# Substitutions in a minibinder against an XRE family transcriptional regulator

The target is an XRE family transcriptional regulator from Coriobacteriia.

Target sequence: MAIKDVLPRLRRERGLTQEDLAKKLFITRQAVSRWETGETAPGIDMTKLIAVTLDVPVTELLEMPEHYCQSCGMMFTAPDQHGHEADGTEVEDFCRWCYDDGAYTYETTMEDMIEDCAPRMAEAMGWTVDESASLLGAVLPTLKRWKKSR

Starting binder sequence: DEDNLSEEEAERIVRLILAIAEEDLDNPTAVVDRILEIIKDLSPKEKERVFERLREETKDNGELYHFLTGFYNVVKSGSEDALAFFLFQYARQ

Modelled complex:
């Protein structure tokens, strides 16, 4: 879902006017208004600040692909990208590089996965490694594999 | 938001995108950049028309069909974050 679709609701649920939210973010009310109408969208650093300010997962504010891996975040575009259980049943939530034959394919920490993946994403996007690590660090903690609670 | 493309203009754009995508999916970043440049001035309706025809033209080429379908979803979002996770699939191996 796009930020224009969720930000007004999240803000109102917390009893905040656009001006109140703008003050918390050290920006103008007009900037908040432009986000909520869809005229502009915040960058990743501002999106992270909004998420912290509203106490929500950053993925509620990002326009994530409709289908993505709950371990590494990659977008699914083809059926053969999904992993499988040991009995051959397709797993909707995980790519075959992260989960297959009924188990995670590689034991790792979230931090080590980010270190491995950030340079690859940076090269593909023409970004710095730090920019890519920042995006991955915002997203991966919200995914099913890496969530800590429960 | 209007569709001002003639039939000939739309066909020319479709053929150009197909040529680029067929050239080398081994370099998806370069393919994406070139396609984005071609479509940057198209309206949302014009983009939808072009990508609908691209899907029809590639229905028998699964790899190209899936690439173009996924890429259009990224184009609709307009988000660099979505593009990053789209291109990330090609770096995941």
């Amino acid at each position: 879902m796009a930020i224009k679709d969720v930000l007004p609701r999240l803000r109102r649920e917390r009893g905040l006017t656009q001006e109140d939210l703008a003050k918390k973010l050290f920006i103008t009310r007009q900037a908040v208004s432009r986000w909520e109408t869809g005229e502009t969208a915040p960058g990743i650093d501002m999106t992270k600040l909004i998420a912290v300010t509203l106490d929500v997962p950053v993925t509620e504010l990002l326009e994530m692909p409709e289908h993505y891996c709950q371990s590494c975040g990659m977008m699914f575009t083809a059926p053969d990208q999904h992993g499988h259980e040991a009995d051959g049943t397709e797993v909707e939530d995980f790519c075959r590089w992260c989960y297959d034959d009924g188990a995670y394919t590689y034991e790792t920490t979230m931090e080590d996965m980010i270190e491995d993946c950030a340079p690859r994403m940076a090269e593909a996007m023409g970004w710095t490694v730090d920019e890519s690590a920042s995006l991955l660090g915002a997203v991966l903690p919200t995914l099913k594999r890496w969530k800590k609670s429960r | 938001d209007e569709d001002n493309l003639s039939e000939e203009e739309a066909e020319r754009i479709v053929r150009l995108i197909l040529a680029i995508a067929e050239e080398d999916l081994d370099n998806p970043t370069a393919v994406v950049d070139r396609i984005l440049e071609i479509i940057k001035d198209l309206s949302p309706k014009e983009k939808e028309r072009v990508f609908e025809r691209l899907r029809e033209e590639t229905k028998d080429n699964g790899e190209l069909y899936h690439f173009l379908t996924g890429f259009y979803n990224v184009v609709k979002s307009g988000s660099e974050d979505a593009l990053a996770f789209f291109l990330f699939q090609y770096a995941r191996q």

Every structure and binding outcome described here is computed rather than measured.

Variant 1. The starting design, our first reference, receives H to D at position 66, A to H at position 82 and F to Y at position 88. Predicted binding is about the same, so none is kept. In the binder's fourth helix, D66 loses the histidine's hydrogen bond to the backbone of target T77 and most of its packing. In the fifth helix, H82 gains contact with target P65 and M75, while Y88 keeps the phenylalanine's partners and adds a hydrogen bond to the backbone of target C72. Binder F85 loses its backbone hydrogen bond to target M75. These gains and losses may offset one another.

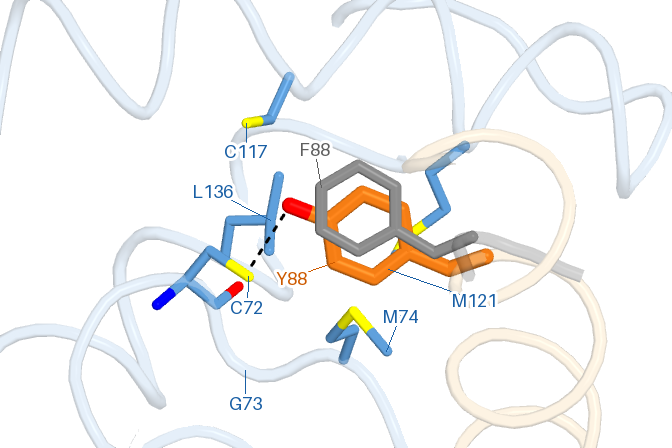
F to Y at position 88, with the old side chain gray, the new one orange and target residues, including C72, M74, C117 and M121, blue. Dashes in these pictures mark polar contacts in a single prediction; a bond that most other predictions lack is treated as absent in the text.

Variant 2. Changing T to K at position 29, in the binder's second helix, gives a better predicted binder, which becomes the reference. The threonine hydrogen-bonds to the backbone of target A124, whereas the lysine lies against target M125. Lysine has a long hydrocarbon stem beneath its charge, which may suit this nonpolar surface. The gain comes even though binder A91 loses a backbone hydrogen bond to target R120.

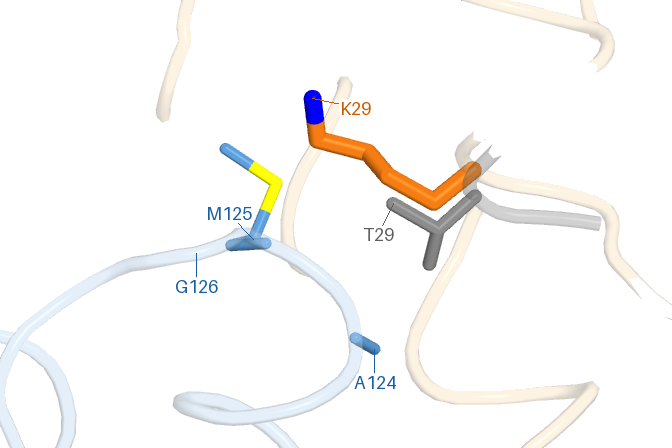
T to K at position 29, beside target A124, M125 and G126.

Variant 3. With F to M at position 85, expected affinity is essentially unchanged, and the reference keeps F85. This fifth-helix ring sits among target M64, P65, G73, M121, L135, L136 and V139, a largely hydrophobic pocket. Methionine gives up P65 and L136 but retains the rest, along with the backbone hydrogen bond to target M75. A long, flexible, nonpolar side chain apparently fills enough of the space to stand in for the ring.

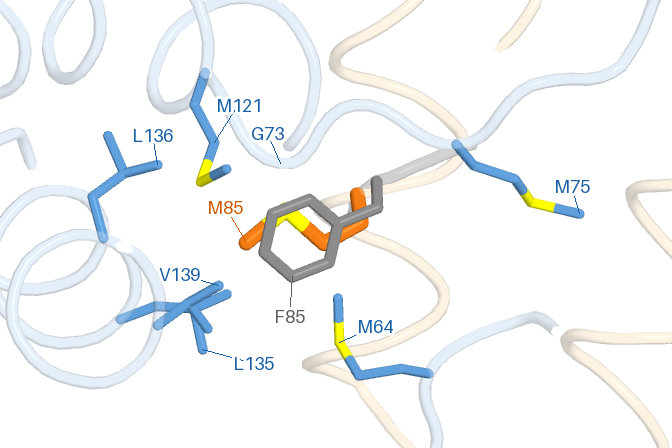
F to M at position 85, among target residues including M64, M121, L135 and V139.

Variant 4. The fifth helix takes E to M at position 80, A to I at position 84 and A to Y at position 91. This variant is far less likely to bind, by the model, and is dropped. It has no reliable placement on the target, so only the old contacts can guide us. Binder E80 grazes target M125 and W127, A91 rests on target R120, and A84 nestles against target M121, M125 and W127. A branched isoleucine could crowd that last site, although the substitutions cannot be judged separately.

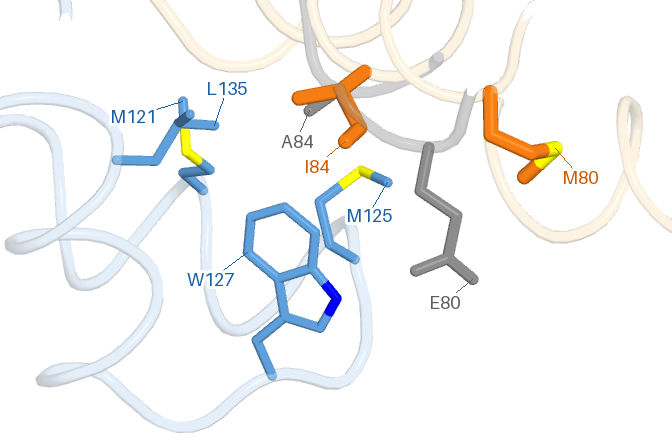
A to I at position 84 and E to M at position 80, with target M121, M125, W127 and L135.

Variant 5. Together, K to Y at position 29, A to I at position 84 and Q to L at position 93 are expected to reduce affinity sharply, and the reference stands. Again the model cannot settle on a bound arrangement. In the reference, K29 lies on target M125, while the terminal Q93 only brushes target W97 and R120. Sharing I84 with the previous variant adds to the suspicion of crowding, but replacing the helpful lysine could also contribute.

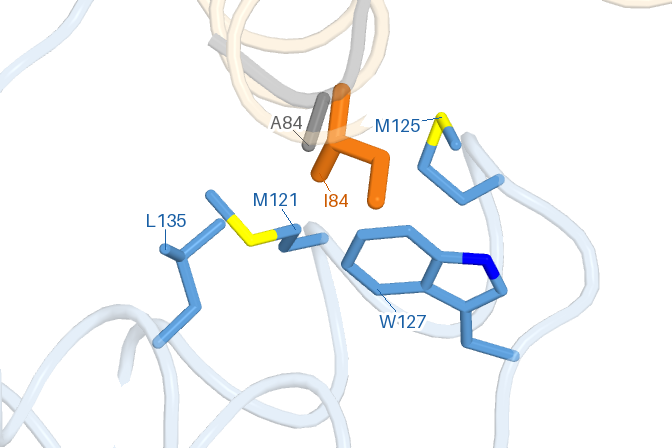
A to I at position 84, overlaid on the reference pose near target M121, M125, W127 and L135.

Variant 6. Substituting G to M at position 70, in the fourth helix, makes a poorer predicted binder, so glycine stays. The methionine presses against target M75 and T77, which glycine hardly reaches, and binder V74 also meets M75. Meanwhile binder H66, a turn away, loses its hydrogen bond to target T77 and its packing on T77 and A78. The added bulk may shift how this helix sits. Variant 1 loses similar contacts at no net cost, however, so they are an incomplete explanation.

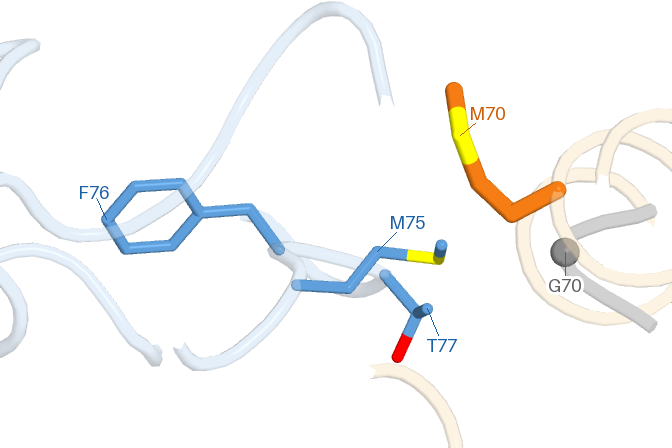
G to M at position 70, next to target M75, F76 and T77.

Variant 7. The only substitution is A to S at position 84. By the model, binding becomes much less likely, and alanine is retained. No dependable complex is predicted. Serine adds just a hydroxyl, but among target M121, M125 and W127 that group would probably shed water without finding a good hydrogen-bond partner. Read alongside the isoleucine variants, this suggests that the site needs a side chain both small and nonpolar.

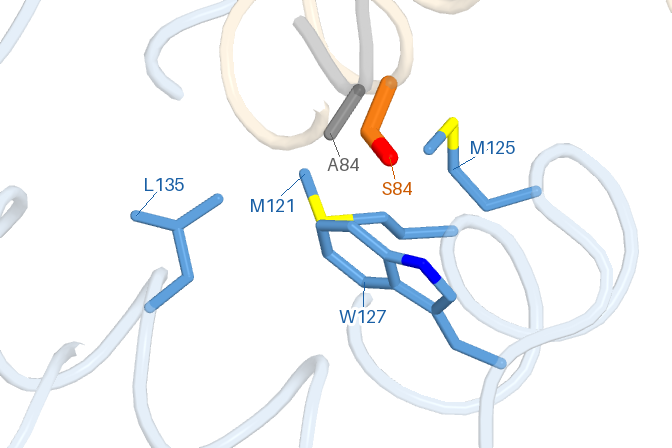
A to S at position 84, overlaid on the reference pose with target M121, M125, W127 and L135.

Variant 8. A change of F to L at position 88 is expected to reduce affinity and is not kept. The phenylalanine spans target C72, M74, C117 and M121, linking a loop to a helix, while leucine holds on to M74 alone. Binder A91 regains its backbone hydrogen bond to target R120 without making up the difference. Since both side chains are hydrophobic, the ring's reach and flat shape are the likely advantage.

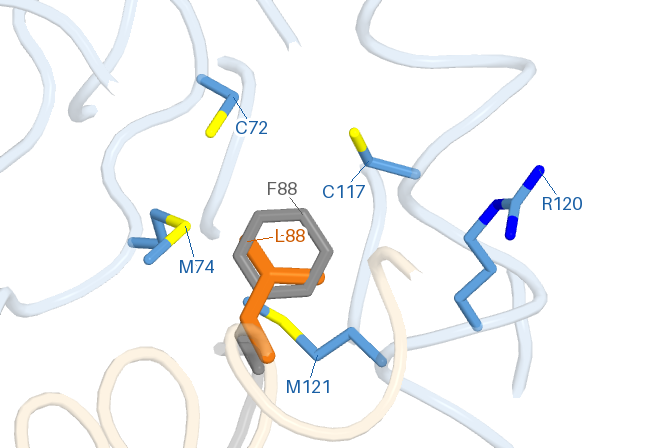
F to L at position 88, with target C72, M74, C117, R120 and M121.

Variant 9. With F to V at position 85, the design is a far poorer predicted binder and is set aside. Its position on the target is too uncertain for new contacts to be read. Valine is short and branches close to the backbone, so it probably cannot reach target M121, L135 and V139 as phenylalanine and methionine do. It is also less comfortable in a helix.

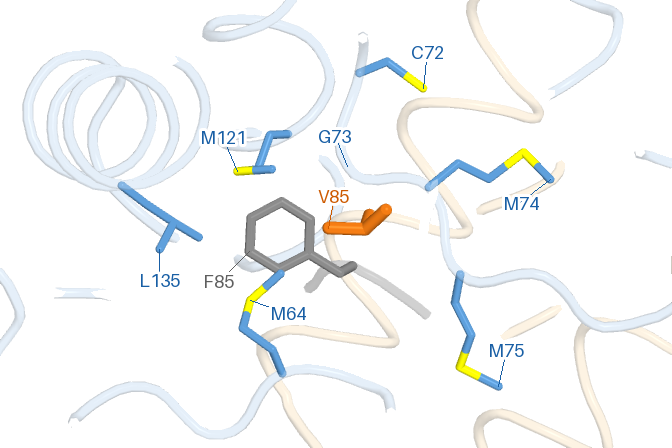
F to V at position 85, with target residues including M64, G73, M121 and L135.

Variant 10. This variant combines K to V at position 29, S to N at position 79 and Q to W at position 89. A large drop in affinity is expected, leaving the reference in place. The model finds no trustworthy complex. In the reference, K29 contacts target M125, the loop residue S79 contacts target E63, and Q89 hydrogen-bonds to target T77 and Q81. A bulky tryptophan is unlikely to reproduce those bonds, but any of the substitutions could be responsible.

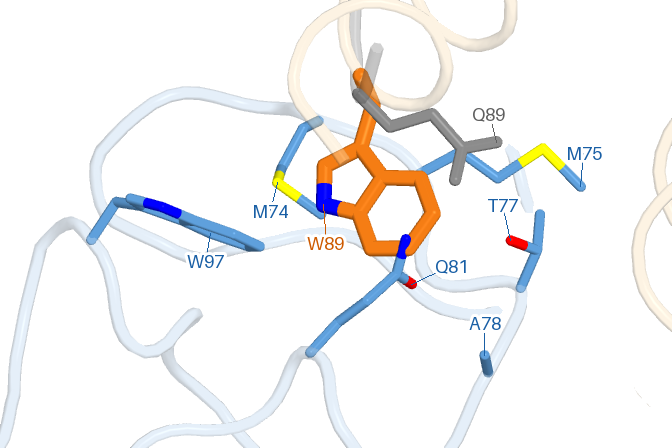
Q to W at position 89, overlaid on the reference pose near target M74, T77, Q81 and W97.

Variant 11. Pairing E to R at position 80 with L to M at position 83 is expected to enhance affinity, and both enter the reference. Where glutamate makes little contact, R80 lies against target W127 and forms a salt bridge with target E131. Binder M83 meets target M125 as leucine does. Elsewhere, binder V74 gains target M75 and binder L87 loses target A124. A positive charge near an acidic residue is a plausible source of the gain, though neither substitution is tested alone.

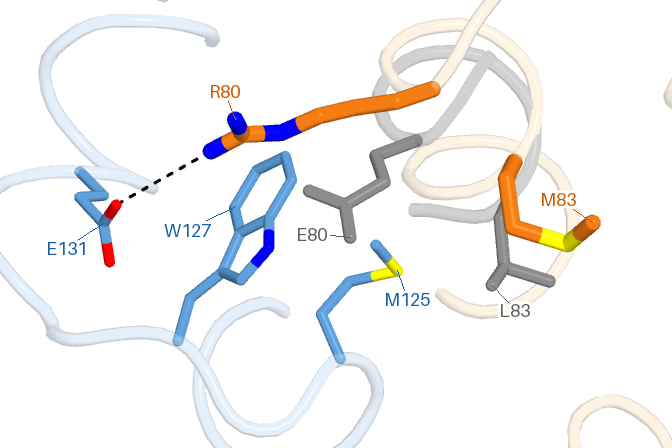
E to R at position 80 and L to M at position 83, with target M125, W127 and E131.

Variant 12. Combining F to A at position 85 with F to Y at position 88 yields a much poorer predicted binder, so both phenylalanines remain. A85 keeps the backbone hydrogen bond to target M75 and touches target P65, but leaves the pocket formed by M64, M121, L135, L136 and V139. Y88 preserves the ring's contacts and again hydrogen-bonds to target C72. Because tyrosine is tolerated in variant 1 and shortening position 85 is costly in variant 9, the emptied pocket is the likelier cause.

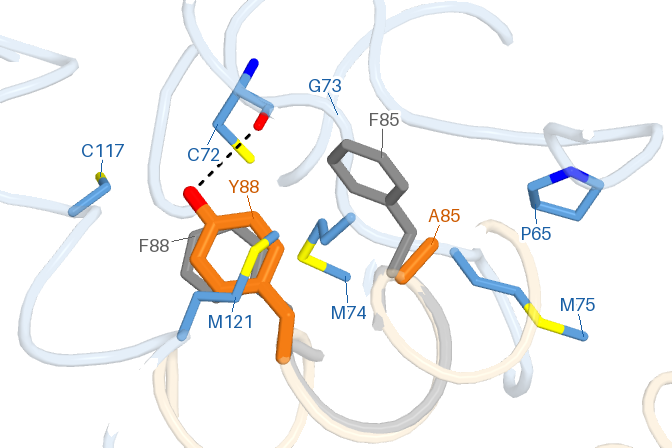
F to A at position 85 and F to Y at position 88, with target P65, C72, M74, M75 and M121.

Variant 13. After D to T at position 81, the design is about as likely to bind as the reference, by the model, and the substitution is not adopted here. Near the start of the fifth helix, aspartate contacts target L135, while threonine contacts target E63 and M64 instead. Binder K29 and L87 both pick up target A124. This looks like an exchange of contacts of similar worth.

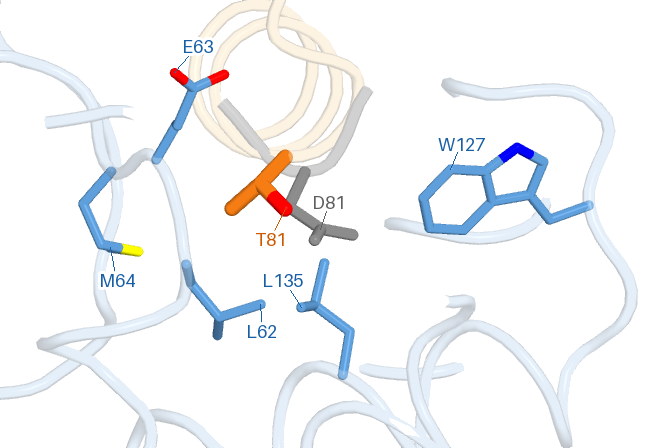
D to T at position 81, with target L62, E63, M64, W127 and L135.

Variant 14. Here N to R at position 73 and S to L at position 77 accompany D to T at position 81. The result is a better predicted binder, and all three are carried forward. N73, in the fourth helix, has no stable contact, but the longer arginine reaches target M75 and hydrogen-bonds to the backbone of target F76. L77 only skims the surface where serine meets target E63, and T81 touches target E63 and L135. As T81 alone makes little difference, R73 offers the clearest explanation, although its effect is not isolated.

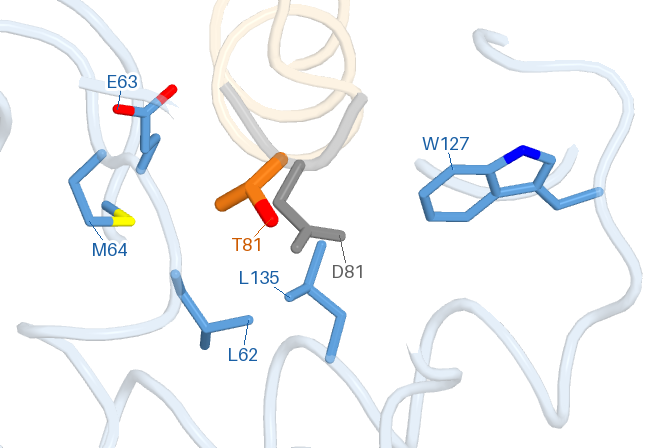
D to T at position 81, near target residues including E63, M64 and L135.

Variant 15. The substitutions are A to G at position 82, F to W at position 86 and F to M at position 88. The model makes this variant far less likely to bind, and it is discarded. G82 loses alanine's backbone hydrogen bond to target E63 and most of its contact with target P65, and glycine may also loosen the helix. W86 retains target M75 but loses T77. M88 reaches target C117 and M121 but not C72 or M74, so, like leucine, it covers only part of the ring's site. Each loss may contribute.

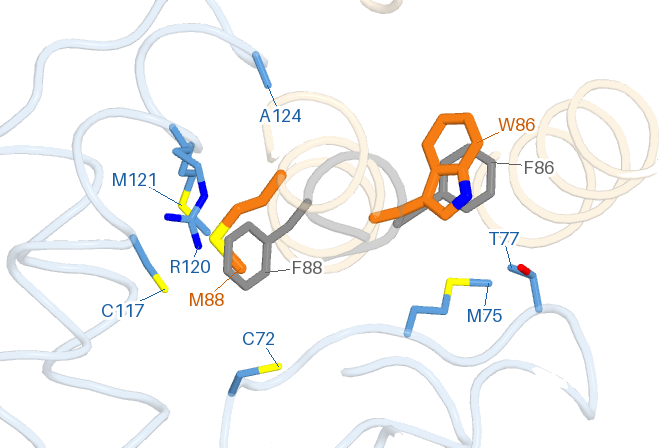
F to M at position 88 and F to W at position 86, with target C72, M75, T77, C117 and M121.

Variant 16. Introducing R to W at position 73 and M to N at position 83 is expected to reduce affinity, and neither is kept. W73 lies against target E66 and M75 but lacks arginine's hydrogen bond to target F76. N83 still meets target M125, though a polar amide probably suits it less well than leucine or methionine. Nearby contacts shift too, with binder V74 leaving target M75 and binder T81 leaving target L135. Either substitution, or both, could account for the decline.

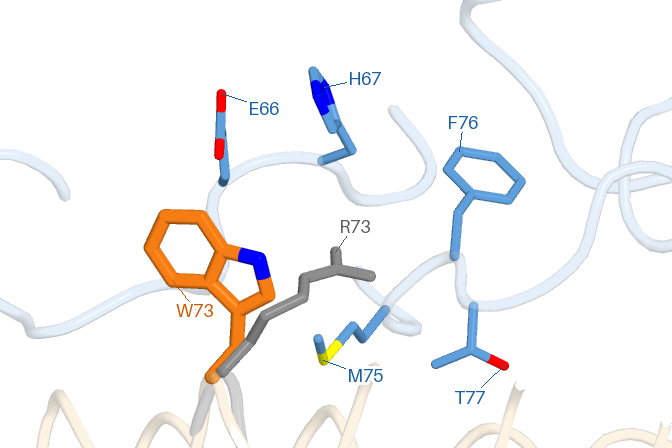
R to W at position 73, with target E66, H67, M75, F76 and T77.

The best design overall is variant 14, a far better predicted binder than the start, with a confidently modelled interface. It differs from the start by carrying K29, R73, L77, R80, T81 and M83.

Final binder sequence: DEDNLSEEEAERIVRLILAIAEEDLDNPKAVVDRILEIIKDLSPKEKERVFERLREETKDNGELYHFLTGFYRVVKLGSRTAMAFFLFQYARQ

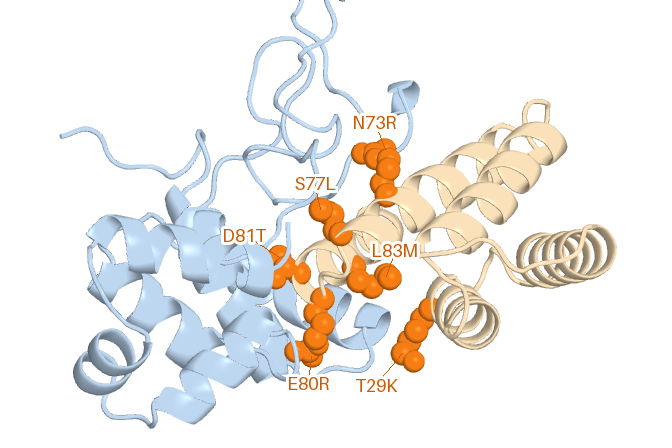
The whole final complex, with the target pale blue, the binder pale orange and the side chains that differ from the start as orange spheres.

The predictions favor a binder whose fifth helix fits closely into the target's methionine-rich surface. At its core they favor a small, nonpolar alanine at 84, a long hydrophobic side chain at 85 (phenylalanine or methionine), and an aromatic ring at 88 that spans target C72, M74, C117 and M121. The best design also has A82, a nonpolar residue at 83, F86 and the hydrogen-bonding Q89, though these positions are varied only in combination.

Around that core, the predictions favor long, positively charged side chains that can also pack: lysine at 29 against target M125 and, on the evidence of combined substitutions, arginine at 73 beside target M75 and F76 and at 80 against target W127. The R80 packing persists in the final model, while its salt bridge does not. The predictions argue against a polar residue at 84 and probably a bulky one, a short side chain at 85, loss of the ring at 88, and methionine in place of glycine at 70.